# Mutating a nanobody against a DUF7344 protein

Target, a DUF7344 domain-containing protein from Halobacteriales: MDLDEVLRAISNRERRFALYYLRERGSSSVERLADVVGTWLAVEDGTAPVDVEERDRLFRALRETHLPELSELGLVDYDPGAGDVSLVPPCGVVDPLLETTAALEQARRVPPSAEAAAARNDDAL

Starting nanobody, numbered sequentially along its chain: QVQLQESGGGLVQAGGSLRLSCAASGNTVKDYDMGWYRQAPGKEREFVAAILVIGMLYYADSVKGRFTISRDNAKNTVYLQMNSLKPEDTAVYYCASDPWKYWGQGTQVTVSS

In silico complex, binder last:
């Protein structure tokens, strides 16, 4: 899988947040993934908790578009019949890119002030 | 079953500070998303702050720079440090978890001018 394909795959924020969750947990049902990613995107946007209609839209987008395409790229193992998805053990290119995008998501929402910088990275080493 | 118990609310003058605590049982706070919401009378519940299982921190624009969310894994507790409080911060503050499946009963914060 070449770099252009990886960058295209992760250019969508719903896909990035799905992959962040799968990197943390390894696997998920599509139902759980929709719940978590929907909540995370609402939190990132600073809005009210996601309603049933938006959660259901995200579930359909994951089931019908995002997970099939991520599976074709070899990033996840998606079983549409069982409704389960798991992360394919990472290649060296994908992990650093997702670490970088996750850091950028965080920097965009929380300025690099003393509170955020001190809490996140410097003490976690 | 997860139970969340908020504490630390009260009456404070504008410009003051409070620290809210959310003690969790039945969950490990490091393994689940944790967040704070608030609700003023007659208004919808609104987002305040969250610490996600992946380590990301989020704040509503209205509280950025004044509020800090943190957690203490040894005490299984999440905190909301609220500084430079304003009358518009007056609300019942709720702790939520997993994501937002479990809610505490809330703690009242009243900021007088």

The site is mostly helical. The binder's CDR2 lies against target Tyr20, Glu24 and Trp40 and extends to Gln106 and Arg109. CDR1 touches target Arg25 and Trp40, while CDR3 meets target Arg32, Val36, Thr39 and Val43. Framework residues reach a target loop around Pro49.

All structures and binding effects here are computed, not measured. Each trial mutates the baseline, the best design so far.

## 1. D31T and L52V

Would D31T with L52V change how the baseline binds?

Result: Yes, it is predicted to bind more weakly, so both are dropped. Thr31 in CDR1 keeps the backbone hydrogen bond to target Arg25. Val52 in CDR2 still meets target Trp40, but binder Trp100 loses target Val43. The shorter valine may fill its space less well, though neither mutation is tested alone.

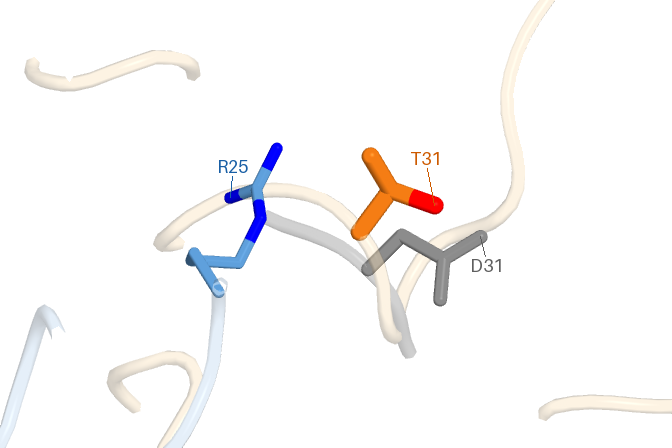
D31T near target Arg25, with the old side chain gray, the new one orange and target residues blue. Each close-up shows one of several predicted models, with close polar atoms joined by dashes; some don't hold up in repeat predictions, and the text doesn't count them.

## 2. D33G and L57I

Do D33G and L57I weaken or strengthen the binder's grip?

Result: Neither, as the modelled grip is essentially unchanged, and the baseline stays. Gly33 gives up aspartate's hydrogen bond and packing with target Trp40, and Ile57 loses the backbone hydrogen bond to target Gln106. The binder shifts and its Asp31 forms a salt bridge with target Arg25, which may compensate.

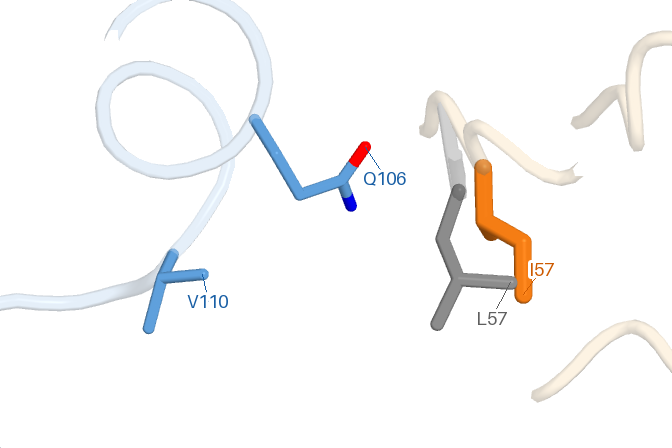
L57I with target Gln106 and Val110.

## 3. V53L and M56E

How is binding affected by V53L and M56E in CDR2?

Result: Very negatively, in the prediction, and the pair is rejected. Originally Val53 rests on target Glu24 and Trp40, and Met56 on target Tyr20, Ala102 and Glu105. The variant has no reliable placement. One plausible cause is that Glu56 brings negative charge into a largely nonpolar spot beside a target glutamate.

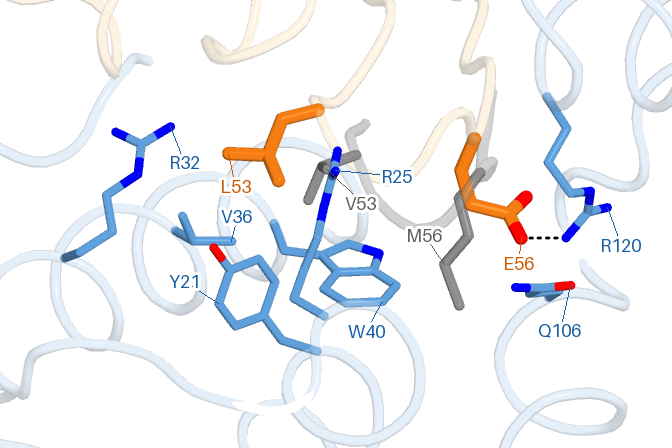
M56E and V53L with target residues including Tyr21, Trp40 and Gln106.

## 4. L57Q and Y59F

What do L57Q and Y59F do to complex formation?

Result: They are predicted to leave it about the same and are not kept. Gln57 retains the hydrogen bond to target Gln106, which uses the backbone and so needs no particular side chain. Binder Tyr59 has no lasting contact, and phenylalanine there only grazes target Arg109.

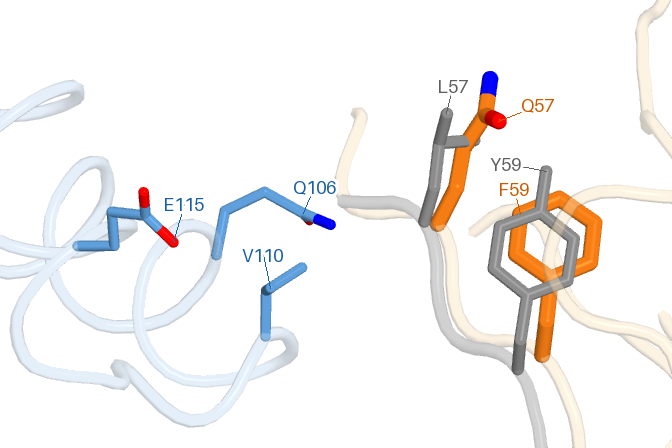
L57Q and Y59F with target Gln106, Val110 and Glu115.

## 5. A50K and Y59R

Do A50K and Y59R hurt binding?

Result: Yes, predicted binding suffers badly, and the baseline stands. Binder Ala50 only brushes target Val43, and Tyr59 makes no stable contact. With both replaced, no dependable complex emerges. A long, charged lysine may not fit beside Val43, although the arginine could also contribute.

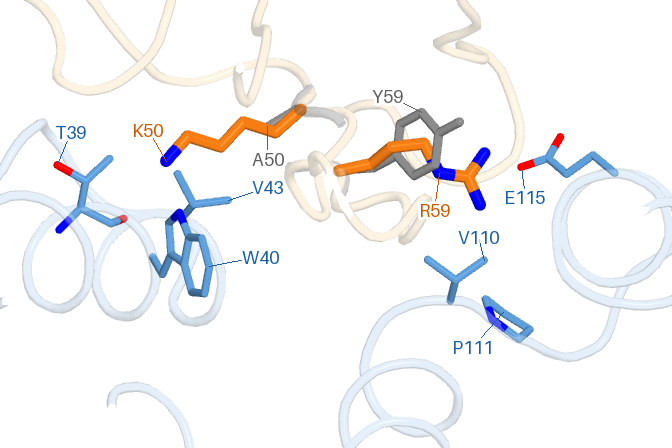
Y59R and A50K laid onto the earlier pose, with target residues including Trp40, Val43 and Glu115.

## 6. D33Q and G55V

Would the nanobody bind any differently with D33Q and G55V?

Result: Yes, it is expected to bind far more weakly, so neither is kept. Gln33 still lies on target Trp40, but its hydrogen bond moves to the backbone of target Val36. Binder Pro99 loses target Val36 and Thr39. Val55, like glycine, hardly reaches target Gln106. The longer glutamine may displace CDR3, or valine may strain the CDR2 turn.

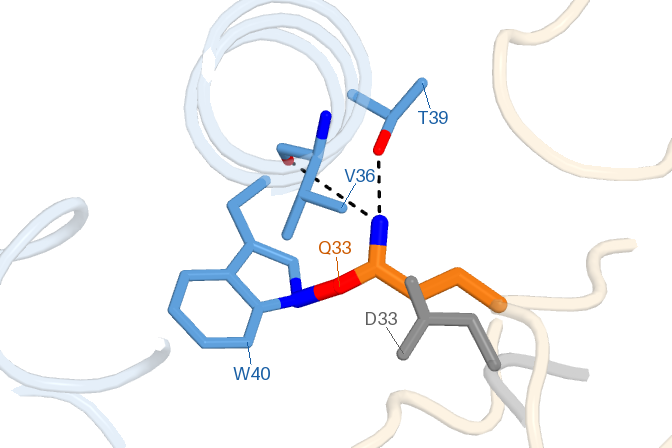
D33Q with target Val36, Thr39 and Trp40.

## 7. D31S and M56F

Is the grip weakened or strengthened by D31S and M56F?

Result: The predicted grip is strengthened, and both enter the baseline. Ser31 preserves the backbone hydrogen bond to target Arg25. Phe56 keeps methionine's contacts with target Tyr20, Ala102 and Glu105 and adds Phe17 and Gln106, as the binder shifts position. A flat, nonpolar ring plausibly suits this aromatic patch, though the serine's share is unknown.

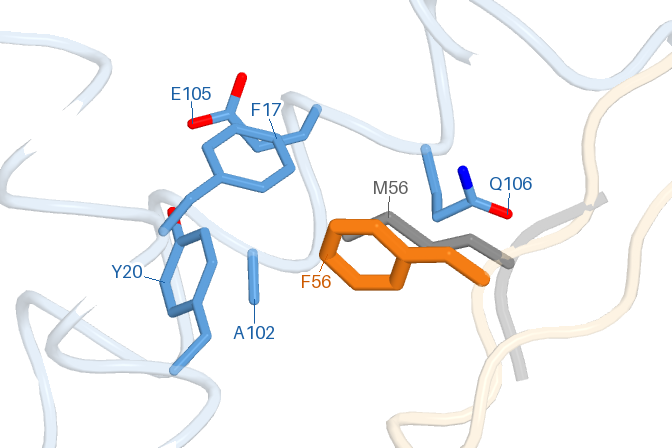
M56F with target Phe17, Tyr20, Ala102, Glu105 and Gln106.

## 8. I54L and G55V

How does binding respond to I54L and G55V?

Result: Very poorly, by prediction, and both are discarded. In the baseline, Ile54 sits against target Tyr20, Glu24 and Trp40, whereas the variant cannot be placed with confidence. Leucine's different branching may fit badly. However, G55V also features in the large loss of trial 6, so the turn may need glycine's flexibility.

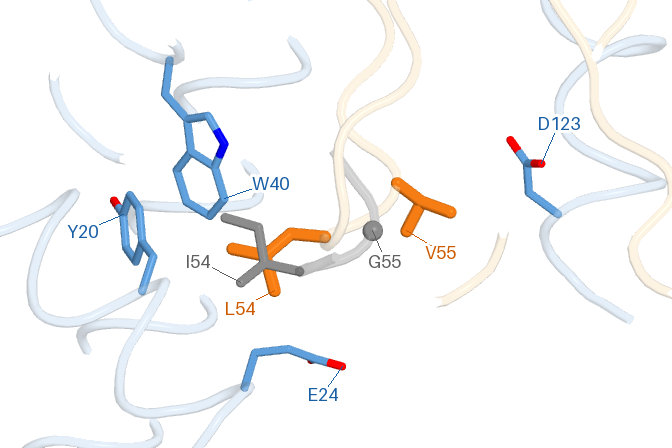
I54L and G55V with target Tyr20, Glu24, Trp40 and Asp123.

## 9. Y32F and Y58L

What outcome do Y32F and Y58L have for the complex?

Result: Its formation is predicted to be disfavoured, so the baseline holds. Binder Phe32, like the tyrosine, only skims target Arg25 and Arg32. Leu58 keeps target Val43 and Arg109 but loses Glu44, and binder Tyr37 leaves target Ala48. Tyrosine's longer reach and polar tip probably suit the charged surface around position 58 better.

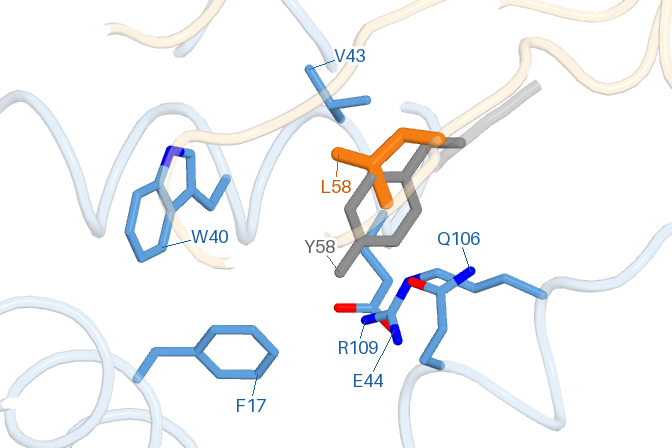
Y58L with target residues including Val43, Glu44 and Arg109.

## 10. I54E and F56W

Is binding harmed by I54E and F56W?

Result: Yes, modelled binding is severely harmed, and neither is adopted. No trustworthy pose remains. Glu54 replaces a hydrophobic side chain lying on target Tyr20 and Trp40 and brings like charge toward target Glu24, a likely penalty. Trp56 also enlarges the ring facing target Phe17, but its effect cannot be separated here.

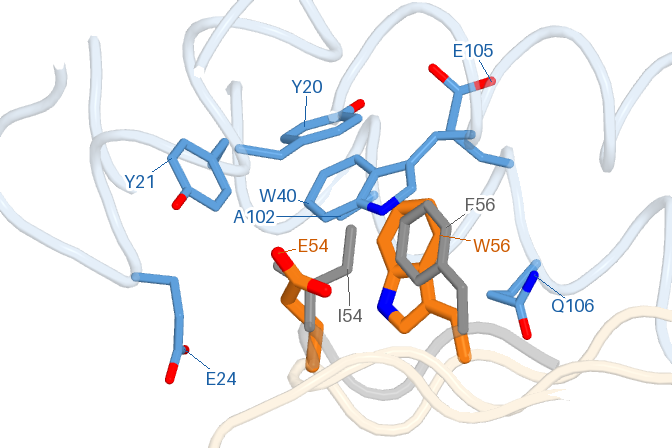
F56W and I54E laid onto the earlier pose, with target residues including Tyr20, Glu24 and Trp40.

## 11. V53L and Y59I

Would V53L with Y59I bind any differently from the baseline?

Result: Yes, more strongly according to the prediction, and this becomes the baseline. Leu53 keeps target Glu24 and Trp40 and extends to Tyr21, while binder Trp100 regains target Val43. Ile59, like tyrosine, has no persistent contact. Leucine's extra reach is therefore the likelier source of the gain, which also points to M56E as the problem in trial 3.

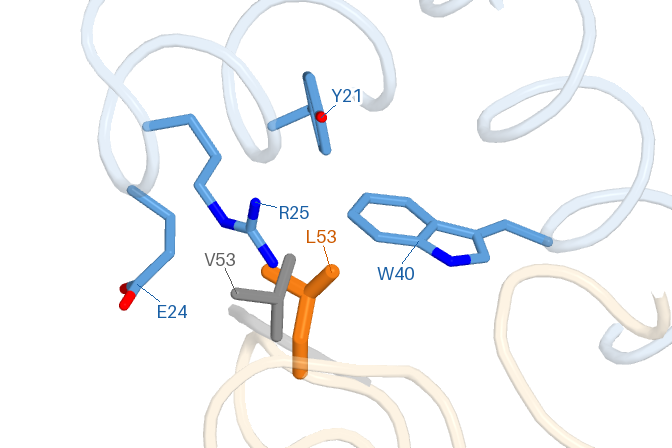
V53L with target Tyr21, Glu24, Arg25 and Trp40.

## 12. F56H and L57H

Do F56H and L57H loosen or tighten the binder's hold?

Result: They greatly loosen the computed hold and are rejected. His56 retains target Ala102 and Gln106 but loses Phe17, Tyr20 and Glu105. His57 keeps the backbone hydrogen bond to target Gln106 but loses leucine's contact with target Ala118. The smaller, more polar ring at 56 seems a poor substitute against the aromatic patch.

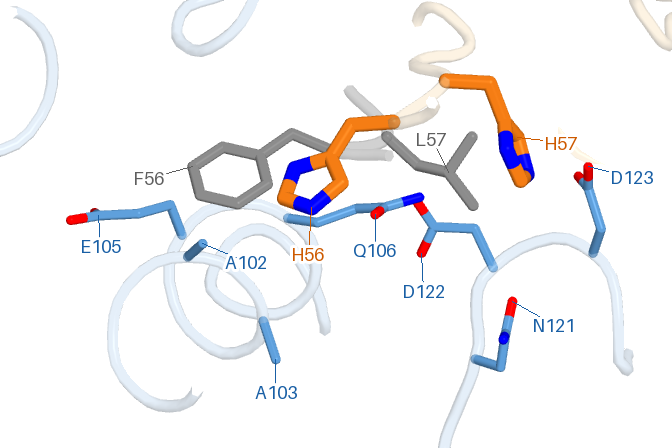
F56H and L57H with target residues including Ala102, Glu105 and Gln106.

## 13. I51Y and F56W

How is binding affected by I51Y and F56W?

Result: Hardly at all, in the model, so the baseline is unchanged. Where Ile51 only brushes target Asp123, Tyr51 hydrogen-bonds to target Asp122. Trp56 meets the same target residues as phenylalanine, though binder Ile54 loses target Tyr20. A larger ring appears tolerable, suggesting that I54E drives the loss in trial 10.

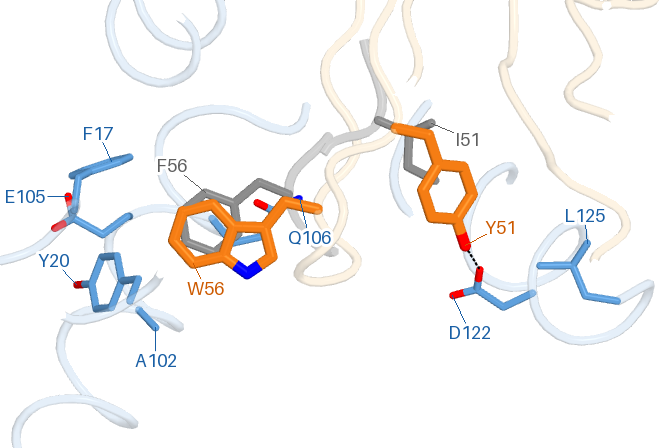
F56W and I51Y with target residues including Phe17, Tyr20 and Asp122.

## 14. L52A

What is the outcome of L52A for complex formation?

Result: It is predicted to be strongly disfavoured, and Leu52 stays. Leucine rests on target Trp40, and with alanine no convincing complex is found. This lone mutation shows that the side chain matters, probably because it covers the tryptophan ring. That also fits the milder loss with valine in trial 1.

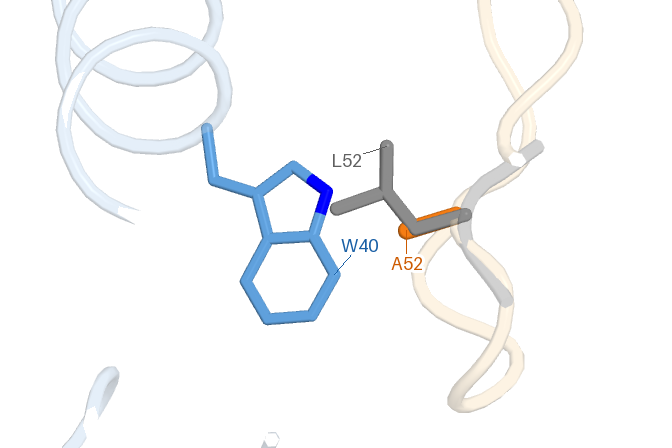
L52A with target Trp40.

## 15. K30W

Does K30W in CDR1 hurt binding?

Result: No, predicted binding is essentially unchanged, and the mutation is not kept. Binder Lys30 only grazes target Leu125, and tryptophan finds no steady partner. A large hydrophobic side chain seems to offer little at the edge of the interface.

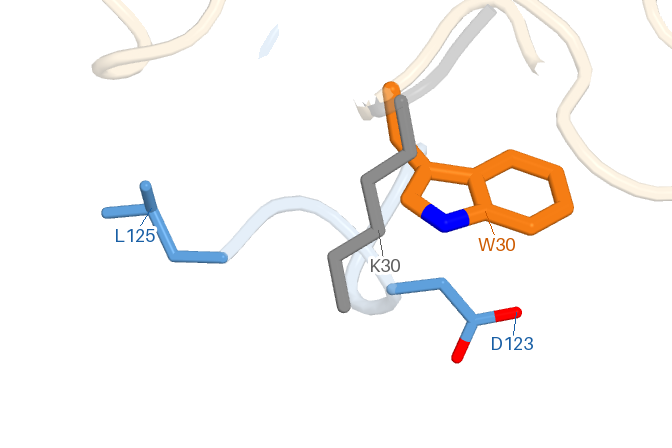
K30W with target Asp123 and Leu125.

## 16. I54H and P99K

Would I54H with P99K alter how the baseline binds?

Result: Yes, binding is expected to be much weaker, so both are dropped. The variant yields no credible pose. Histidine puts a polar ring where Ile54 meets target Trp40, and lysine puts a long, charged chain where Pro99 meets target Val36 and Thr39. Either could disrupt close packing.

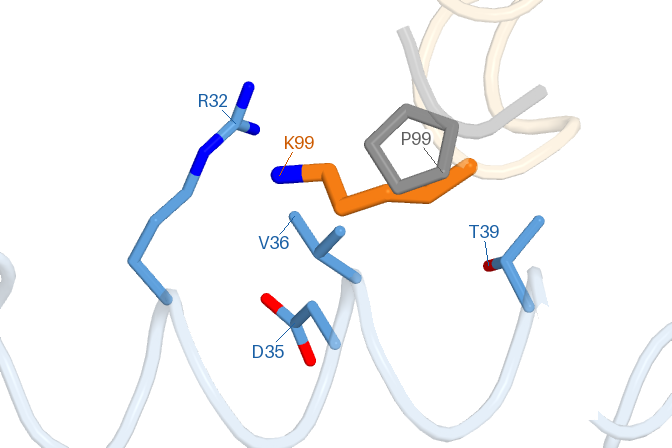
P99K with target Arg32, Asp35, Val36 and Thr39.

## 17. P99A

Does P99A in CDR3 weaken or strengthen the grip?

Result: It strengthens the predicted grip and is kept. Ala99 retains target Val36, adds Asp35, and makes a backbone hydrogen bond to target Thr39, which proline only rests against. Framework Phe47 and Trp103 gain contact with target Gly46 and Pro49, respectively. Alanine frees the backbone NH that proline lacks while adding no bulk, which may explain the gain.

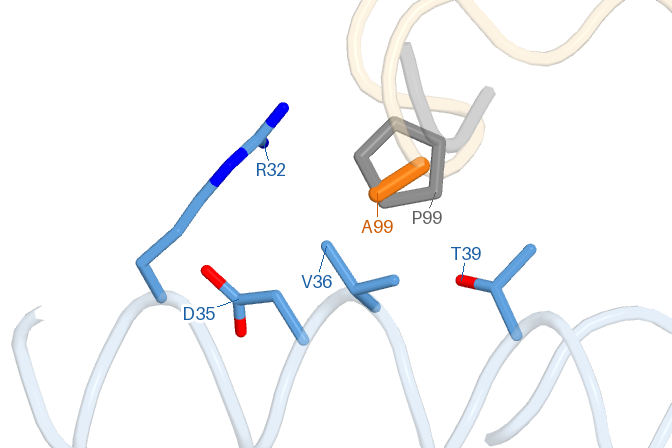
P99A with target Arg32, Asp35, Val36 and Thr39.

## What this target wants

The best design carries D31S, V53L, M56F, Y59I and P99A. It is predicted to bind far better than the start, with a confidently modelled interface.

Final sequence: QVQLQESGGGLVQAGGSLRLSCAASGNTVKSYDMGWYRQAPGKEREFVAAILLIGFLYIADSVKGRFTISRDNAKNTVYLQMNSLKPEDTAVYYCASDAWKYWGQGTQVTVSS

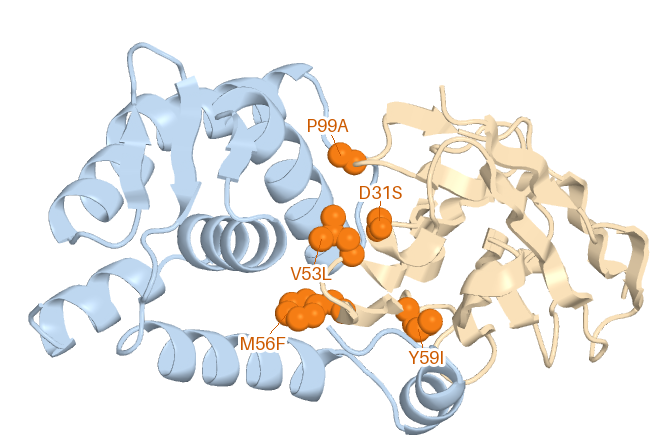
The final complex, with the target pale blue, the binder pale orange and side chains differing from the start as orange spheres.

The predictions favor a hydrophobic CDR2, with Leu52, Leu53 and Ile54 gathered around target Trp40. They favor a large aromatic at binder position 56 against target Phe17 and Tyr20, where phenylalanine suffices, and Tyr58 across target Val43, Glu44 and Arg109.

In CDR3 they favor small Ala99 beside target Thr39. Its neighbours, never mutated here, supply a salt bridge from Asp98 to target Arg32 and packing from Trp100 onto target Val43. Binder positions 31 and 57 hydrogen-bond through their backbones and appear more permissive, as does position 30.

The predictions argue against shrinking Leu52. Paired mutations also suggest avoiding charged or polar side chains at binder positions 54 and 56, lysine at 50 or 99, and valine in place of Gly55.